The target is a FeoA-like domain-containing protein from Pseudomonadota, a member of a family associated with ferrous iron transport. Its binding site combines a helical face with a neighbouring strand and the surrounding loops, and the binder is a nanobody (VHH) of 125 residues.

Target sequence: MNAPASPAHERIRLTGTPVGRQARIADFGDGIDPLQREQLHAYGLSAPHQVTVLQQQPMTVVLCDHVELALEHEVARNIWVEAD

Starting design: QVQLQESGGGLVQAGGSLRLSCTTSGFTVGLGIMSWFRQAPGEEREFVGAISGYGGKTDYADSVKGRFTISRDNAKNTFYLQMNSLKTEDTAVYYCAANRIFLRRYRDEKFYLYWGQGTQVTVSS

This is the structural model for those sequences.
């Protein structure tokens, strides 16, 4: 018997998360190269961690483990999250 | 697939000027953070200056402040280091570096993921 994986029915791009909301990291899209992915993981930006969106313009800024990370648009749009 | 290529290095007399270029591919200049570092023989690589992509804010090491200027041309995917009033102490290999994310610790070379090959600048007295 295999338990089904939790469905990601409400995954959205990090860039679509309203300012002030928490979002749980679900997955990274192919638009993020492996070096960038490893760096983001090292700062704690990985599933299933939660981040708080502080800003969406001009860059997406998130609070992750007490560190503010400003993300260029192509990075932020390729991070998939589930709303909290 | 991010590639950075420095150009413009060479030999210059003390008090002279030189302009370095860093042409990028796979990375859009003006959207991330871009920096210059330098390394003299036998020394650790040191921060020279940076330009933020979204506000164009610049920051410089104290040793070059007032003499060096970073600028960018987003249409050419190129950023520049204008070096004026050069001193023999400025002799080094100069590297451009970049990241698609920004942290306040951008002076630390370990923050940067993408690096050029370096271009030699030699300042003779």
């Amino acid at each position: 018997m295999n338990a089904p994986a939790s469905p990601a029915h409400e995954r959205i791009r990090l860039t679509g998360t309203p300012v002030g909301r928490q979002a749980r990291i679900a997955d990274f899209g192919d638009g993020i190269d492996p070096l960038q992915r490893e760096q983001l993981h090292a700062y704690g930006l990985s599933a299933p961690h939660q981040v708080t969106v502080l800003q969406q313009q001009p860059m997406t800024v998130v609070l992750c483990d007490h560190v503010e990370l400003a993300l260029e648009h192509e990075v932020a749009r390729n991070i998939w999250v589930e709303a909290d | 697939q991010v590639q950075l290529q420095e150009s413009g290095g060479g030999l210059v007399q003390a008090g002279g000027s030189l302009r370095l270029s860093c042409t990028t591919s796979g990375f859009t200049v003006g959207l991330g953070i871009m920096s210059w570092f330098r390394q003299a023989p036998g020394e650790e690589r040191e921060f020279v200056g940076a330009i933020s992509g979204y506000g164009g804010k610049t920051d410089y090491a104290d040793s070059v402040k007032g003499r060096f200027t970073i600028s960018r041309d987003n249409a050419k995917n190129t950023f520049y280091l204008q070096m004026n009033s050069l001193k023999t102490e400025d002799t080094a290999v100069y590297y451009c570096a970049a990241n698609r994310i920004f942290l306040r610790r951008y002076r630390d070379e370990k923050f940067y993921l993408y690096w050029g090959q370096g271009t030699q600048v030699t300042v003779s007295s």

Residues are numbered sequentially along each chain, not by an antibody scheme. Every structure and binding effect described here is a computational prediction, not a measurement.

In the starting design, CDR3 supplies most of the interface, reaching target helix residues from L35 to Y43 and the stretch from L69 to E72. CDR1 lies beside target E72, and CDR2 meets the target loop at P58 and M59. Each candidate carries one edit to the working design, the best variant up to that point, and is ranked against it.

The first candidate changes G to M at position 32 in CDR1, where the glycine only grazes target E72. Carrying this edit, the binder is predicted to attach more firmly, and M32 enters the working design. The methionine lies against target M59, L71 and E72. Its flexible, nonpolar side chain probably fills space that glycine leaves empty, covering hydrophobic surface on the target's loops.

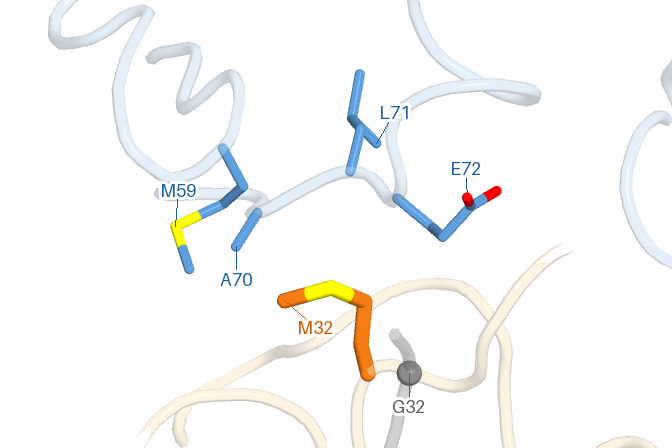
G to M at position 32, with the old side chain in gray, the new one in orange and target M59, A70, L71 and E72 in blue. Dashes in these pictures mark polar contacts in a single prediction; the text counts only contacts that most of the models share.

The next edit is R to T at position 100 in CDR3. The arginine forms a salt bridge and a backbone-to-backbone hydrogen bond with target E72 and rests against V75. Predicted binding by this variant falls far behind that of the working design, so R100 stays. The variant cannot be placed reliably on the target. Threonine is short and uncharged, and loss of the salt bridge is a likely cause.

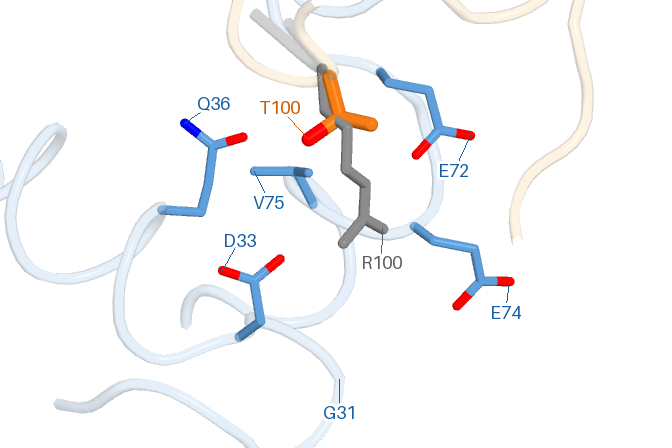
R to T at position 100, overlaid on the earlier design's pose, with target D33, Q36, E72 and V75.

Binder N99, also in CDR3, hydrogen bonds to Q36 and Q39 on the target helix, and the third candidate changes N to Q at this position. The edit amounts to a large loss for computed binding and is dropped. No dependable bound arrangement emerges. Glutamine keeps the amide but adds a methylene group, which may push the amide beyond the spot where it can meet both partners.

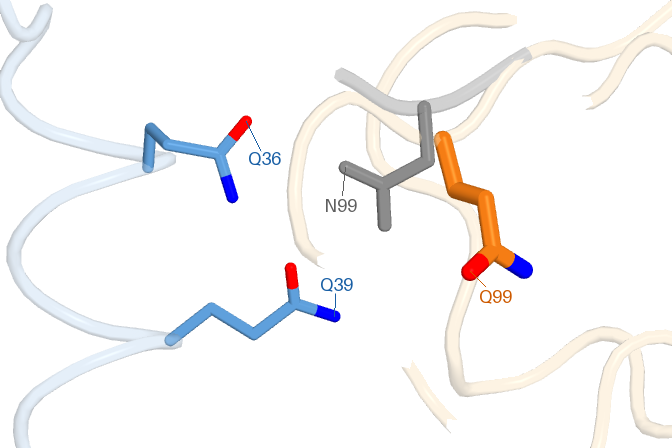
N to Q at position 99, overlaid on the earlier design's pose, with target Q36 and Q39.

The fourth candidate changes L to F at position 31 in CDR1. The leucine touches target E72 in the starting design but has no consistent contact in the working design. According to the prediction, the edit makes the binder better at holding the target, and F31 is carried forward with M32. The ring only brushes E72, while elsewhere binder Y114 gains a hydrogen bond to target Q36. So little direct contact does not explain the gain, which may come indirectly from how the binder's loops sit.

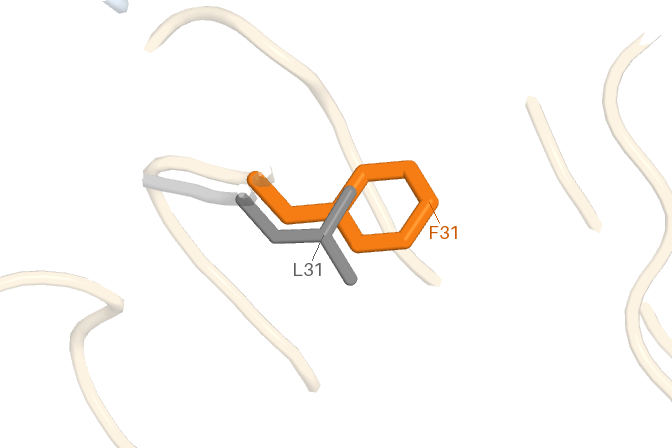
L to F at position 31, with no target residue near enough to be drawn.

Another candidate changes N to D at position 99, replacing the amide that hydrogen bonds to target Q36 and Q39. With aspartate, the binder is expected to attach far less firmly, and N99 is retained. The model finds no trustworthy placement for the variant. Aspartate matches asparagine in size, but it is negatively charged and its side chain cannot donate a hydrogen bond. Together with the glutamine result, this suggests that the position needs both a neutral amide and a short reach.

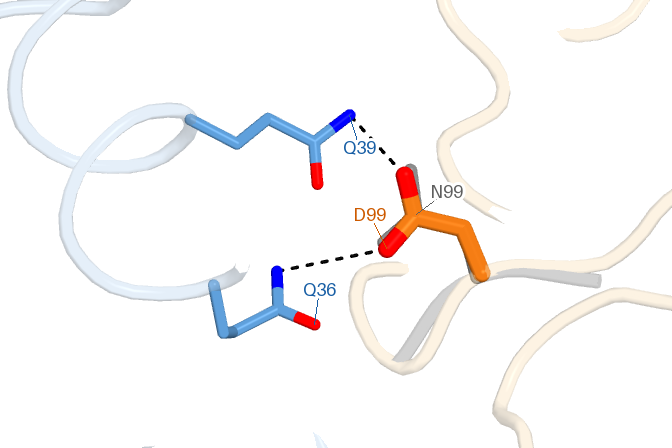
N to D at position 99, beside target Q36 and Q39.

The edit L to A at position 113 concerns a CDR3 leucine that lies against L35, Q36 and Q39 of the target helix. The variant trails the working design by a wide margin in predicted binding and is set aside. Its position on the target is uncertain. A methyl group is probably too small to cover the stretch of helix that leucine shields from water.

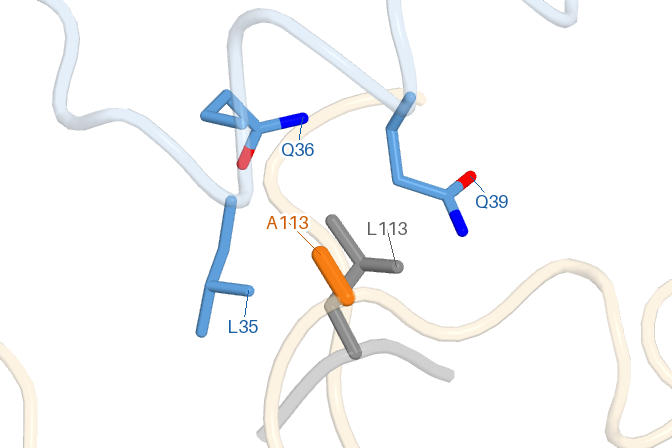
L to A at position 113, beside target L35, Q36 and Q39.

The seventh candidate changes R to M at position 100. In the current working design, the arginine forms salt bridges with target D33 and E72, makes hydrogen bonds involving backbone atoms with G31, Q36 and E72, and touches V75. In the calculation this edit is a large loss for binding, and arginine remains. No reliable complex is obtained. Methionine offers much of arginine's length without its charged tip, so nonpolar reach alone seems insufficient at this acidic patch.

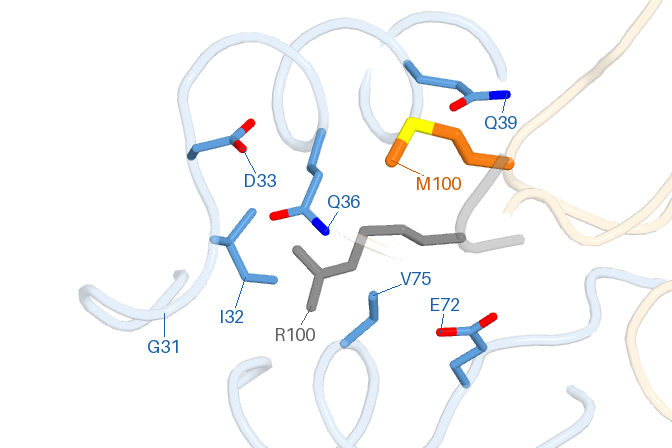
R to M at position 100, with target G31, D33, Q36, E72 and V75 among the residues shown.

Next comes L to F at position 103, where the CDR3 leucine contacts target Y43 and L69. The prediction has this variant holding the target better, and F103 joins F31 and M32 in the working design. Phenylalanine keeps those contacts and also reaches target V67. The larger ring plausibly fills more of the hydrophobic surface between helix and strand, and it offers Y43 an aromatic neighbour.

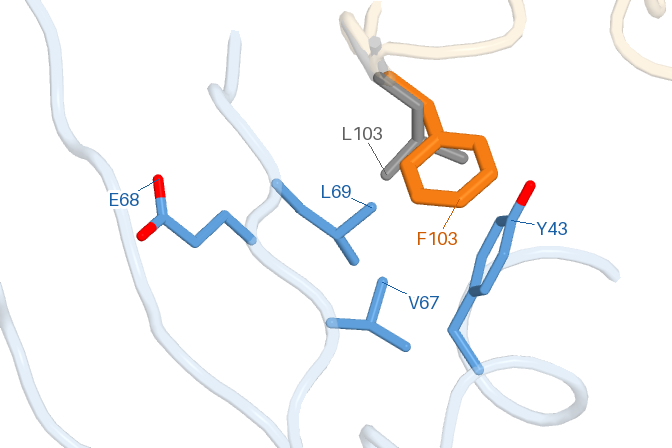
L to F at position 103, beside target Y43, V67, E68 and L69.

The adjacent binder residue is edited from F to K at position 102. Its one steady interaction in the working design is a main-chain hydrogen bond with the backbone of target A70. Carrying lysine, the binder is predicted to attach much less firmly, so F102 is kept. The hydrogen bond persists, and the contacts therefore do not account for the loss. The ring may help to shape CDR3 in a way that a flexible, charged side chain cannot.

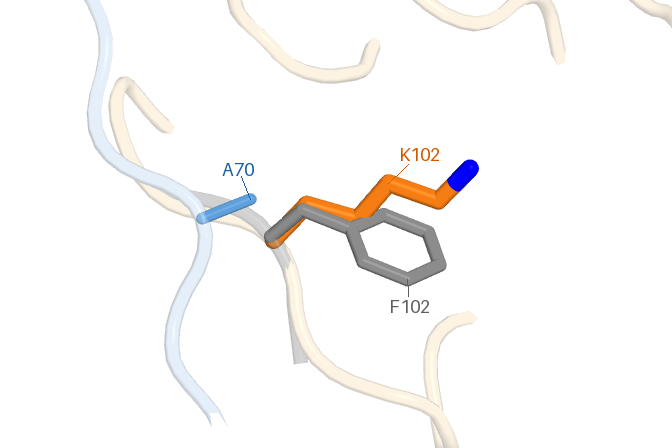
F to K at position 102, beside target A70.

The tenth candidate changes F to T at position 111, a CDR3 residue linked to target Q39 by a backbone hydrogen bond. Its computed binding lags far behind that of the working design, and the edit is not adopted. The variant has no well-defined placement on the target. Threonine could in principle make the same backbone bond, which points to a role for the phenylalanine side chain, perhaps in supporting the loop.

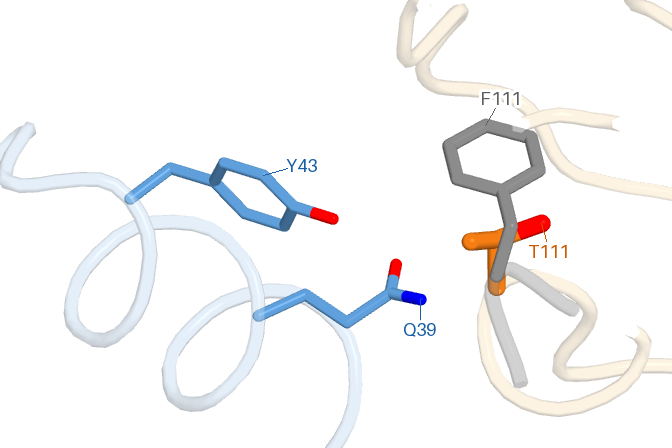
F to T at position 111, with target Q39 and Y43.

The same residue, with its backbone bond to target Q39, is then edited from F to M at position 111. This counts as a large loss for predicted binding, and the working design is unchanged. Methionine preserves the bond to Q39, but binder F103 loses its contact with target V67. An effect that far along the loop is consistent with F111 organizing CDR3, a task for which hydrophobic character alone appears inadequate.

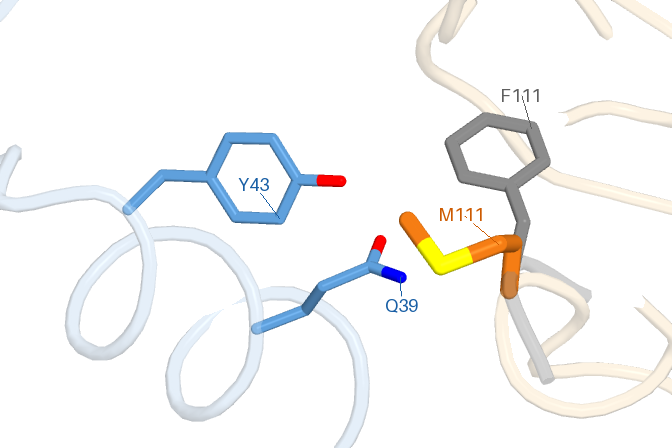
F to M at position 111, with target Q39 and Y43.

The edit R to N at position 100 replaces the residue that pairs with target D33 and E72, bonds to the backbones of G31 and E72, and leans on V75. According to the prediction, it makes the binder far worse at holding the target, and it is discarded. The bound arrangement is unresolved. Asparagine can form hydrogen bonds but is short and neutral. Threonine, methionine and asparagine all lack a positive charge able to reach the target's carboxylates, the simplest explanation for their shared outcome.

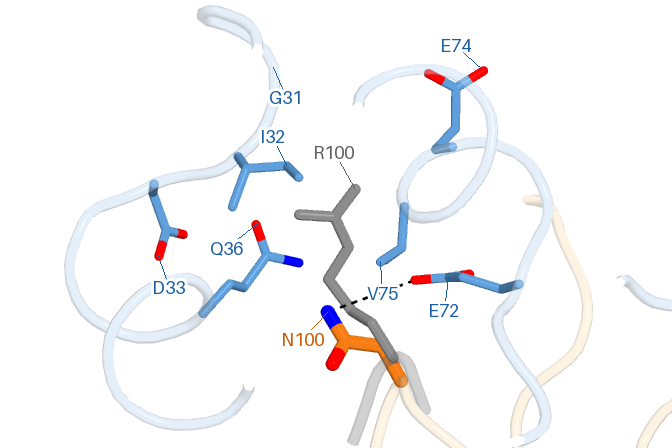
R to N at position 100, with target G31, D33, Q36, E72 and V75 among the residues shown.

The thirteenth candidate changes I to V at position 101 in CDR3, where isoleucine nestles against target L40, Y43 and L71. With valine, the binder is expected to attach less firmly, so I101 stays. Valine still touches L71 and picks up L69, but no longer reaches L40 or Y43. Removing one carbon probably leaves the helix side of this hydrophobic patch underfilled.

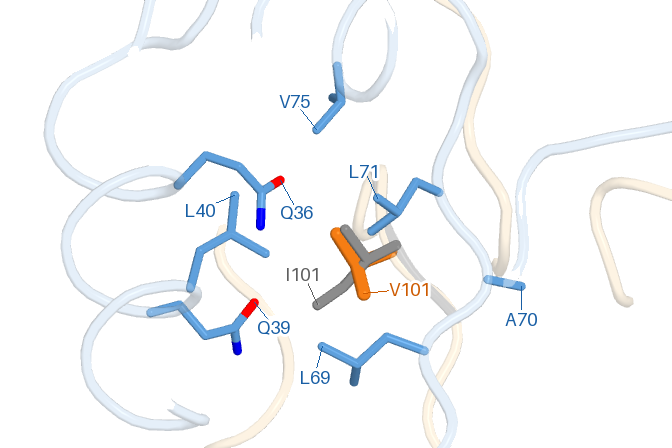
I to V at position 101, with target L40, L69 and L71 among the residues shown.

A further candidate changes I to W at position 101, again replacing the side chain that meets target L40, Y43 and L71. Modelled binding falls far short of that of the working design, which keeps its isoleucine. No credible bound structure results. The indole ring is probably too bulky for the space, and with valine also ranking lower, the site appears to favor a closely matched size.

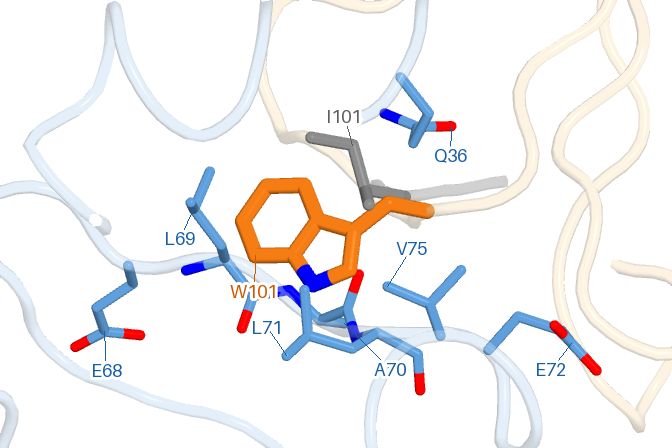
I to W at position 101, overlaid on the earlier design's pose, with target Q36, L69, A70, L71 and V75.

In CDR2, the edit Y to M at position 54 replaces a ring that sits against target P58 and M59. On the computed evidence it is a loss for binding, and Y54 is retained. Methionine contacts M59 and A70 but gives up P58. Elsewhere, binder M32 loses a contact it has with target A70 in the working design, and binder R100 loses its hydrogen bond to the backbone of target G31. Aromatic rings often stack well on proline, so tyrosine may both suit this loop better and steady the wider interface.

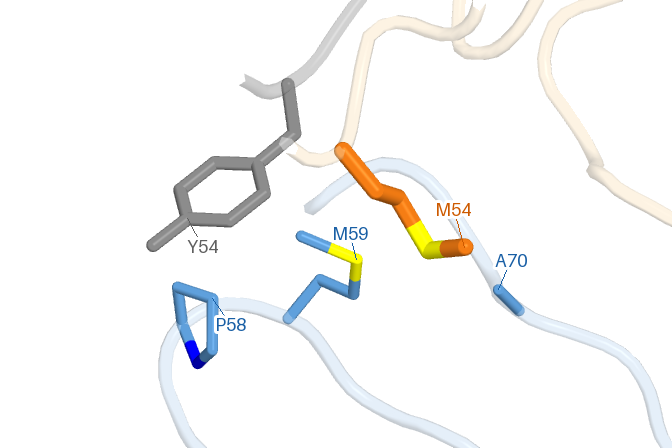
Y to M at position 54, beside target P58, M59 and A70.

The sixteenth candidate changes F to S at position 111, the residue with a backbone hydrogen bond to target Q39. The prediction makes this binder much worse at holding the target, and F111 remains. Serine keeps the bond, while binder R100 gains a packing contact with target E72 and loses its bond to the G31 backbone. These small shifts hardly explain so large a drop. Threonine, methionine and serine all remove the aromatic ring, which supports the inference that it braces CDR3.

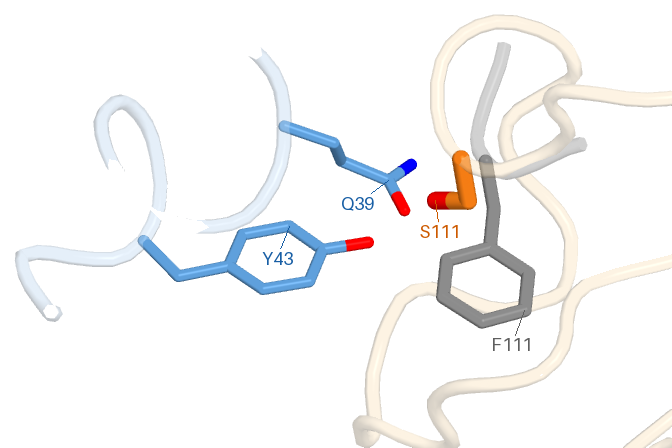
F to S at position 111, with target Q39 and Y43.

The edit F to N at position 102 alters the residue whose backbone pairs with that of target A70. Carrying asparagine, the binder is predicted to attach far less firmly, and the edit is not kept. The backbone bond survives, but the binder shifts on the target: its I101 gains contact with target L69, while its M32 parts from target M59, A70 and L71. As with lysine, keeping the bond is not enough, and the phenylalanine ring may be needed to maintain the loop's binding shape.

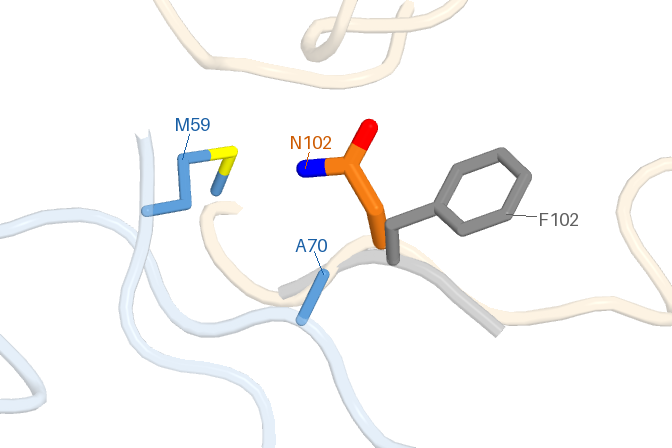
F to N at position 102, with target M59 and A70.

The best design of the series combines L to F at position 31, G to M at position 32 and L to F at position 103. It ranks far above the starting design in predicted binding, and its interface is modelled with confidence.

Final design: QVQLQESGGGLVQAGGSLRLSCTTSGFTVGFMIMSWFRQAPGEEREFVGAISGYGGKTDYADSVKGRFTISRDNAKNTFYLQMNSLKTEDTAVYYCAANRIFFRRYRDEKFYLYWGQGTQVTVSS

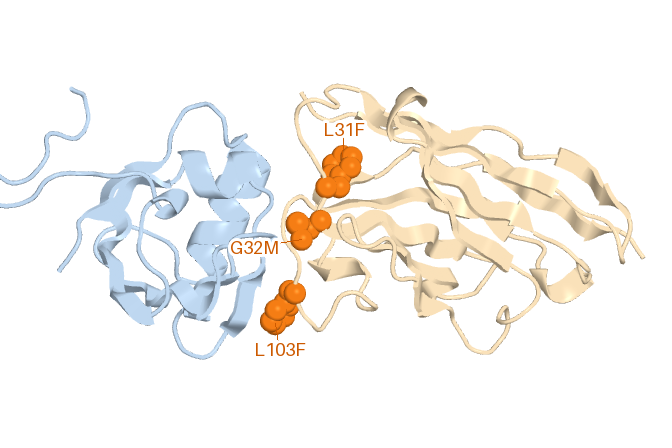
The whole final complex, with the target in pale blue, the binder in pale orange and the side chains that differ from the start as orange spheres.

Against this target, the predictions favor a CDR3 that combines precise polar contacts with well-fitted hydrophobic ones. Binder position 99 calls for a short, neutral amide facing target Q36 and Q39, and position 100 for the long, positive side chain of arginine at target D33 and E72. Isoleucine at 101 fits target L40, Y43 and L71, phenylalanine at 103 spans Y43, V67 and L69, and leucine at 113 covers the helix around L35. Binder Y114 adds hydrogen bonds to target D33 and Q36, although no candidate tests it. Outside CDR3, the preferred residues are methionine at 32 against target M59 and L71, and tyrosine at 54 against P58 and M59.

The predictions also favor phenylalanine at binder positions 31, 102 and 111, even though these rings make little direct contact with the target. They argue against removing the charge at 100, lengthening or charging the side chain at 99, shrinking or greatly enlarging the one at 101, truncating the leucine at 113, and giving up the aromatic rings at 54, 102 or 111.